Designing a minibinder against a DUF721 domain

A lone tryptophan is the only aromatic residue at this site on a DUF721 domain-containing protein from the Bacteroidota/Chlorobiota group. It sits on a strand, while much of the remaining site is helical and mixes leucine, valine and isoleucine with acidic side chains.

Target sequence: MPADGPRPLGEVLKEVIDELGVQEEVDEARVVETWASLAGEKINSVTESAWMKGSTLYVKITSAAWRQELHMNRRKWRDRLNGALEAELVDEIVFR

Starting minibinder, 68 residues: SLSRREKAEKLFALAAEIRRRADELEARAGGSRRLRRRIAEYRDVVEQAEGIAAHLLGPEEYLRYLQQ

Computed backbone of the complex, before any changes:
């Protein structure tokens, strides 16, 4: 087993993440997953893709009407997202 | 330093080893609730490691990885 002895497997994964230096990528994946969970079925149905660049979450929206509405509320969505993450990982959401 | 692909490969290798051990435990588990709970924990770690690796590769490269 990768975790020789009585060590929890979660600790082994954390160590590998630290050794590989990919904590930023782990955080980015959490942001994208958490956004999809918060956005719900309707917004997800008009979402083509979502990704992080730096501290900005980009969300590509296929509906112009939805894009406008989301843009108008982008700071509320950002605050909800960081709240759900329990961390200030996202400085800005850009709806394209 | 390691490339994103090399990092993803290490995470996939970790996941594969843990999956192999989970499969071995499952073959022996019978009706044991304790062993099934441990198997579920192993499979959760596998899912996490594979998710991180897939994120590192991105969707196109991940799809190619799955086809190997």

All structures and all shifts in binding described here were computed, and none was checked by experiment.

In the starting model, Lys7, Lys10 and Leu11 on the binder's first helix gathered around target Leu20, and binder Ile18 rested on target Leu9. From the second helix, Val45 met target Leu9 and Leu13, Ile52 met target Ile17 and Val26, and His55 and Leu56 lay against target Glu25. Every substitution below was in the binder, and each candidate was built on the best design so far.

The first candidate, I18Y+H55L+L63F, scored below the starting design. It enlarged the side chain facing target Leu9, removed the histidine that hydrogen-bonded to target Glu28, and altered the third helix. The candidate could not be placed reliably on the target, so its contacts offered no explanation.

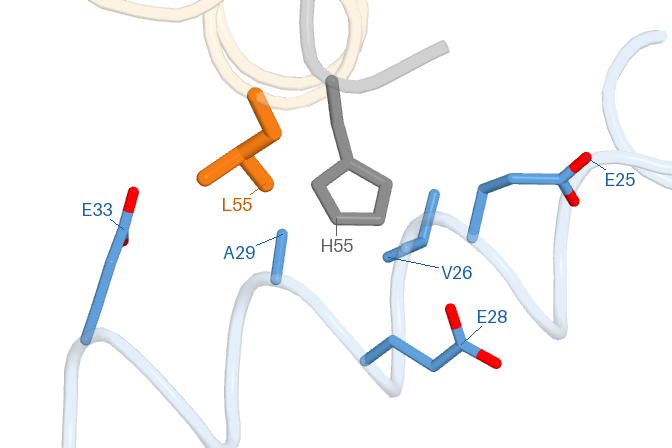
H55L near target Glu25, Glu28 and Ala29, with the old side chain in gray, the new one in orange and target residues in blue. In every panel, a dashed line is a polar contact in that particular model; a bond that most other predictions lack is treated as absent in the text.

L63F alone was predicted to be tolerated, scoring about level with the start, and was not kept. Neither leucine nor phenylalanine at this third-helix position made lasting contact with the target.

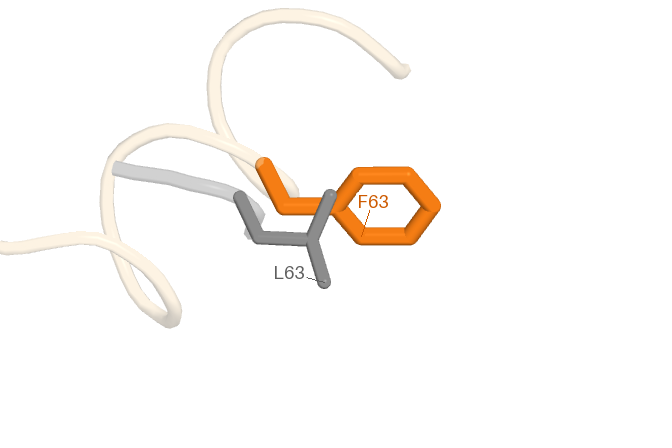
L63F, with no target residue near enough to draw.

L11F+H55L+L63F was predicted to be advantageous and became the best design so far. Where binder Leu11 had reached only target Leu20, Phe11 spread across Leu13, Val16, Ile17, Leu20 and Val22. Binder Leu55 kept target Glu25 and Ala29 but gave up Glu28, and Phe63 remained unengaged. A broad ring filling a hydrophobic patch is a plausible source of the gain, though the three substitutions were tested and carried forward together.

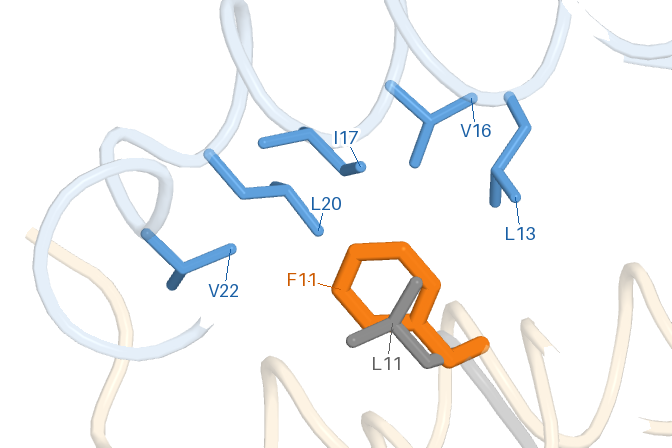
L11F among target Leu13, Val16, Ile17, Leu20 and Val22.

With L2K+R4E+I18Q, predicted affinity was lower than for the best design so far. Reversing the charge of binder Arg4 removed its salt bridge to target Glu25, and loop position 2 lost a faint contact with target Leu20. Polar Gln18 only grazed target Leu9, which isoleucine had leaned on. Any of these losses could have contributed.

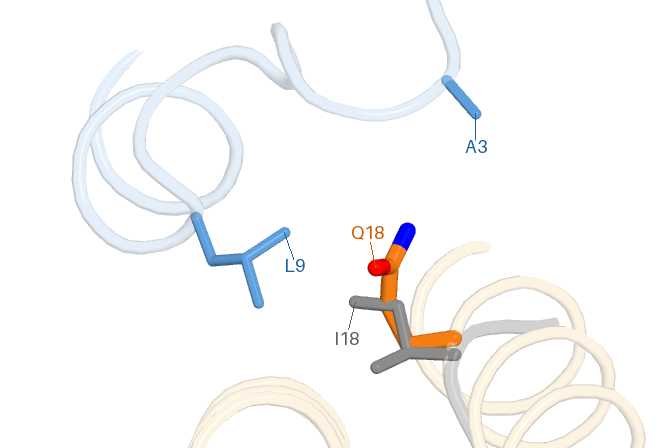
I18Q beside target Ala3 and Leu9.

I18Y by itself was predicted to be damaging. The tyrosine kept target Leu9 and added Val12, but elsewhere binder Arg4 and Leu55 both parted from target Glu25 as Leu56 picked it up. The bulkier side chain may have disturbed the seating of the helices, showing that an added contact need not be a gain.

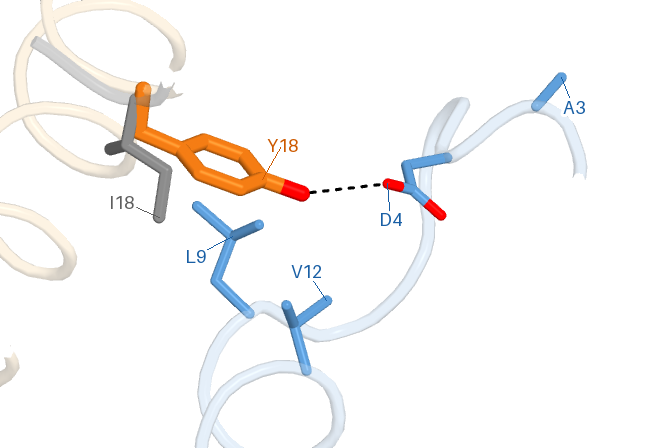
I18Y with target Asp4, Leu9 and Val12.

L14I+E41D+V45T scored below the best design so far. Ile14 settled against target Val16, but on the second helix the shorter Asp41 lost a light touch on target Leu9, and Thr45 kept Leu9 while losing Leu13. Threonine resembles valine with a hydroxyl in place of a methyl, which may have suited those leucines poorly, although its effect was not isolated.

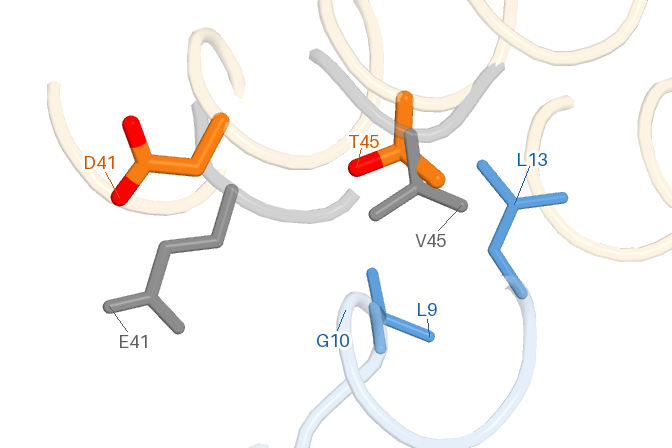
V45T and E41D near target Leu9, Gly10 and Leu13.

V45Q gave a lower predicted affinity. Valine had nestled against target Leu9 and Leu13, whereas glutamine merely brushed them and Gly10. A flexible, polar side chain was probably a poor match for this nonpolar surface.

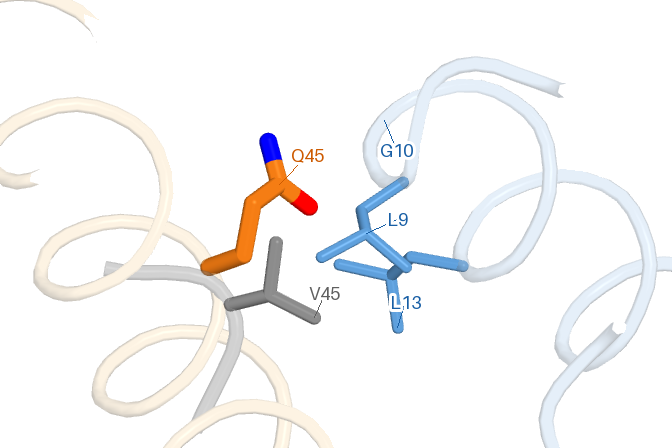
V45Q facing target Leu9, Gly10 and Leu13.

L14M+E17L+I52K was predicted to be severely damaging, and no dependable binding arrangement emerged. On the binder's first helix, Leu14 had made only light contacts and Glu17 had rested on target Pro2. Binder Ile52 had covered target Ile17 and Val26, so the cost of burying a charged lysine there is a reasonable suspect, but an unproven one.

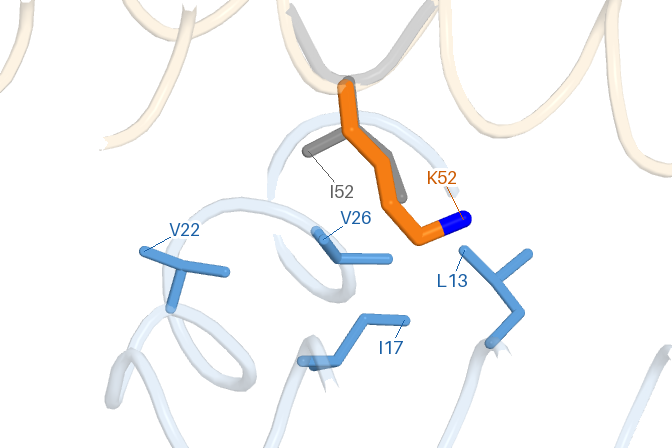
I52K overlaid on the earlier design's pose, with target Leu13, Ile17, Val22 and Val26.

F11M scored far below the best design so far. Of the target patch that phenylalanine had spanned, methionine retained only Val16. Both side chains are hydrophobic, so this single substitution suggested that the ring's breadth and rigidity mattered too, consistent with the limited reach of the original leucine.

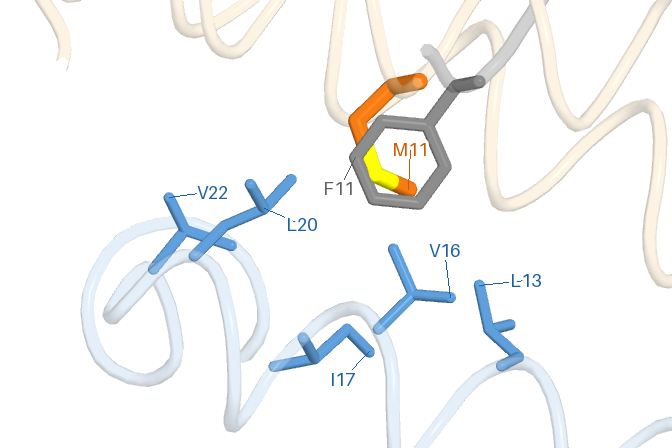
F11M among target Leu13, Val16, Ile17, Leu20 and Val22.

With Y62F, predicted affinity was much higher, and this candidate became the best design so far. Tyr62 on the third helix had made no persistent contact, but Phe62 lay against target Ala29 and Val32. Its neighbours engaged as well, binder Pro59 with target Trp51 and binder Phe63 with target Ala36. Removing a hydroxyl that is costly to bury probably let the helix settle onto this nonpolar surface. The gain came even though binder Glu60 now sat near the similarly charged target Glu48.

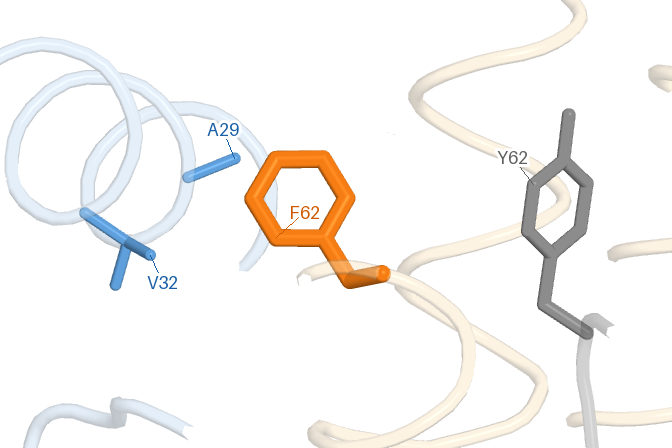
Y62F beside target Ala29 and Val32, with the previous binder overlaid on the new pose.

I18Y+D44R+V45I scored far below the design carrying Phe62. Position 18 traded target Leu9 for Val12, Ile45 held Leu9 without Leu13, and position 44 stayed out of contact. The binder shifted, losing the Arg4 salt bridge and its contact with target Trp51. Enlarging two side chains near target Leu9 may have crowded that end of the interface.

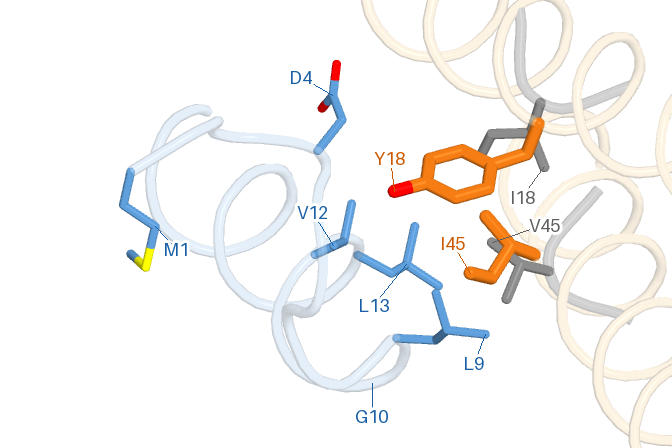
I18Y and V45I with target Leu9, Val12 and Leu13.

V45I on its own was predicted to be tolerated, with essentially no change, and was not carried forward. Isoleucine met target Leu9 and Leu13 just as valine had. The position apparently had room for an extra carbon if the side chain stayed branched and nonpolar.

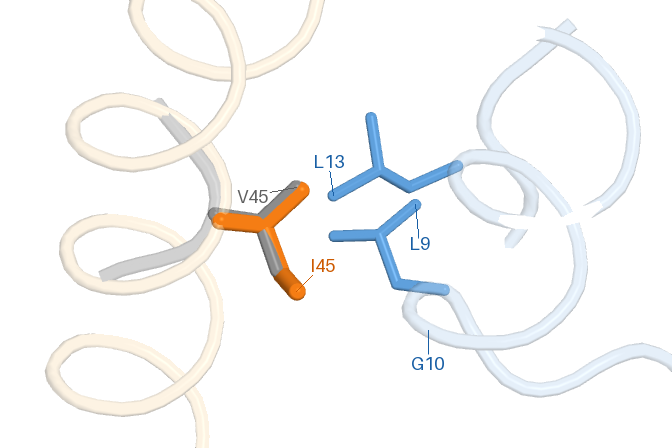
V45I next to target Leu9, Gly10 and Leu13.

Q48E was predicted to be strongly damaging. This second-helix residue still touched target Leu13, but binder Pro59 lost target Trp51 and binder Phe62 lost target Ala29. Glutamate has nearly the shape of glutamine, so the likely problem was a negative charge placed against a leucine on an already acidic target.

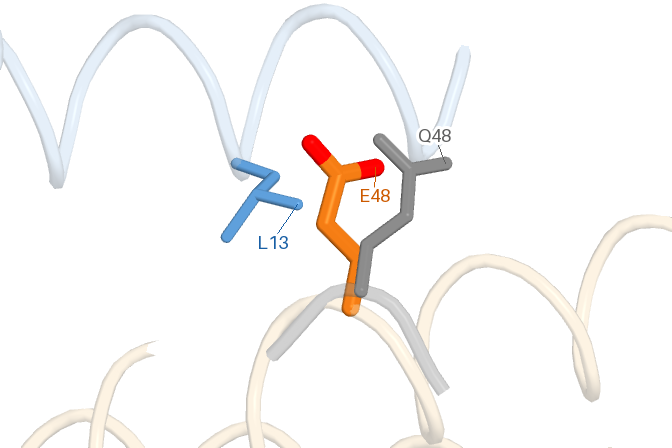
Q48E beside target Leu13.

For I18Y+D44R+Q48E, predicted affinity was much lower. Positions 18 and 48 kept their target partners, Leu9 and Leu13, and position 44 still had none. The binder as a whole moved, however, separating its Val45, Leu55 and Pro59 from target Leu13, Glu25 and Trp51, respectively. Given its effect alone, Q48E may have been enough to explain the drop.

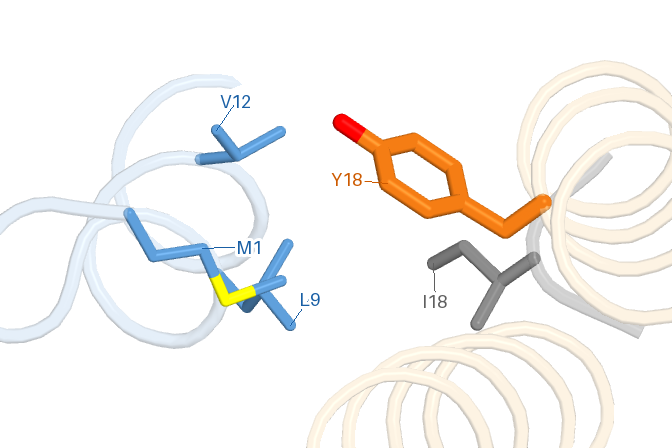
I18Y near target Met1, Leu9 and Val12.

I18Y, now tested alone in the presence of Phe62, scored far below the best design so far. Tyrosine still met target Leu9, yet binder Val45 lost target Leu13 and binder Pro59 lost target Trp51. As before, a large ring here seemed to be accommodated at the expense of contacts elsewhere.

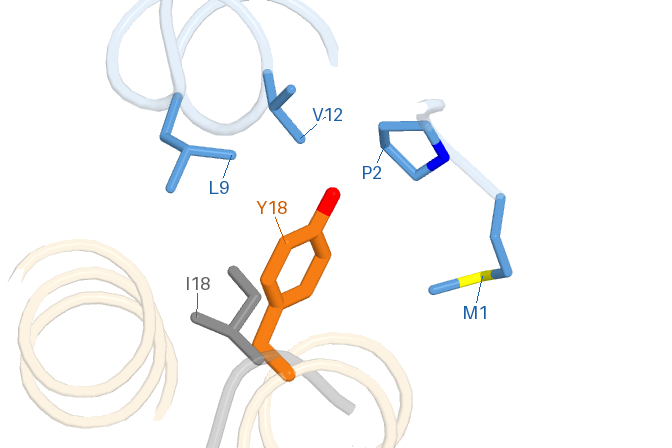
I18Y with target Met1, Pro2, Leu9 and Val12.

D44R was predicted to be highly damaging. Neither aspartate nor arginine at this second-helix position consistently touched the target, so local contacts did not explain the result. The third helix lost contacts with target Trp51 and Ala29, hinting at an indirect effect of the charge reversal.

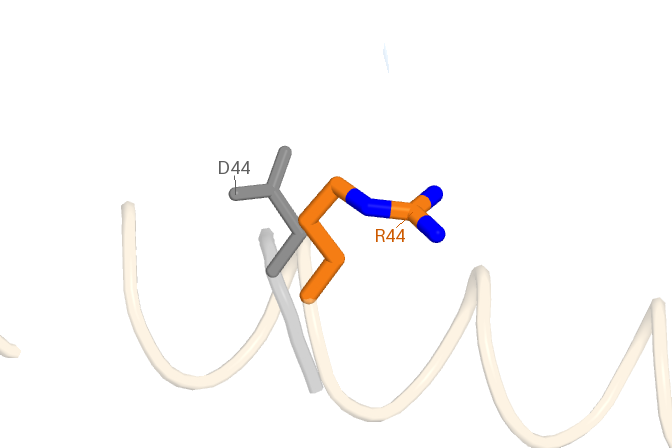
D44R, with no target residue within drawing range.

L56G gave a far lower predicted affinity, and the bound position became uncertain. Leu56 had rested against target Glu25 from the end of the second helix. Glycine removes the side chain and tends to destabilize helices, and either effect could have been responsible.

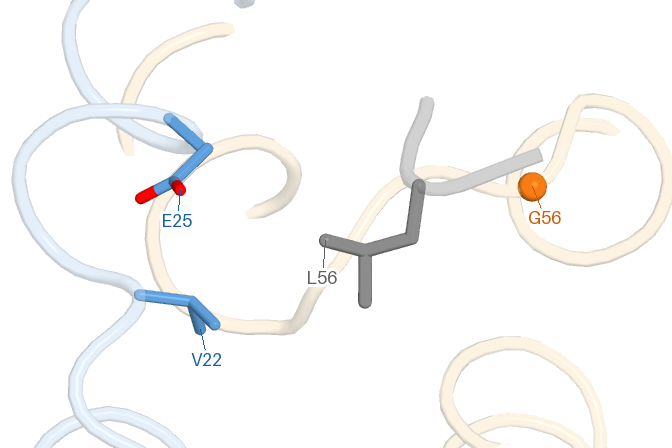
L56G overlaid on the earlier design's pose, near target Val22 and Glu25.

F12L+R33P+V45I scored far below the best design so far. Binder positions 12 and 33 had no regular target contact before or after, and Ile45 kept target Leu9 and Leu13, but the third helix again lost contacts with target Trp51 and Ala29. Since V45I alone had been tolerated, suspicion fell on the other two. Proline could have distorted the second helix, or the smaller Leu12 could have loosened the binder's own packing.

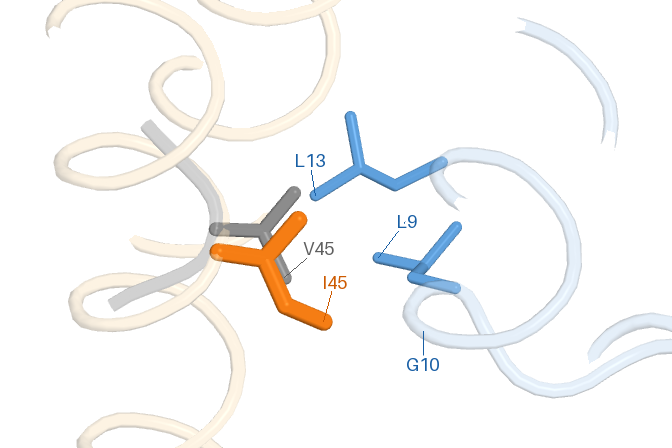
V45I alongside target Leu9, Gly10 and Leu13.

The best design overall was the Y62F candidate, which carried L11F+H55L+Y62F+L63F. Its predicted affinity was far higher than that of the start, and its interface was modelled with confidence.

Final sequence: SLSRREKAEKFFALAAEIRRRADELEARAGGSRRLRRRIAEYRDVVEQAEGIAALLLGPEEFFRYLQQ

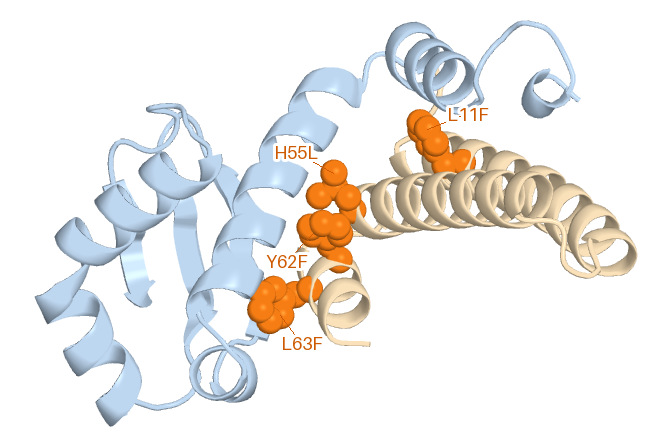
The whole final complex, with the target in pale blue, the binder in pale orange and the side chains that differ from the start as orange spheres.

The predictions favored a binder that covered this target's hydrophobic surface with all three helices. The clearest preferences were for phenylalanine at position 11, spanning the target patch from Leu13 to Val22, and phenylalanine rather than tyrosine at position 62, against target Ala29 and Val32. Around target Leu9 and Leu13, they favored isoleucine at 18, valine or isoleucine at 45, and neutral glutamine at 48. Binder Ile52 covered target Ile17 and Val26, Arg4, Leu55 and Leu56 met target Glu25, Pro59 reached target Trp51, and Phe63 lay on target Ala36, Asn44, Thr47 and Ser49, though of these only Leu56 was shown to matter by a single substitution.

The predictions argued against methionine at 11, tyrosine at 18, polar side chains at 45, a negative charge at 48 and glycine at 56, and less directly against lysine at 52 and proline within the second helix. They also favored keeping aspartate over arginine at 44, a reminder that a residue can matter without touching the target.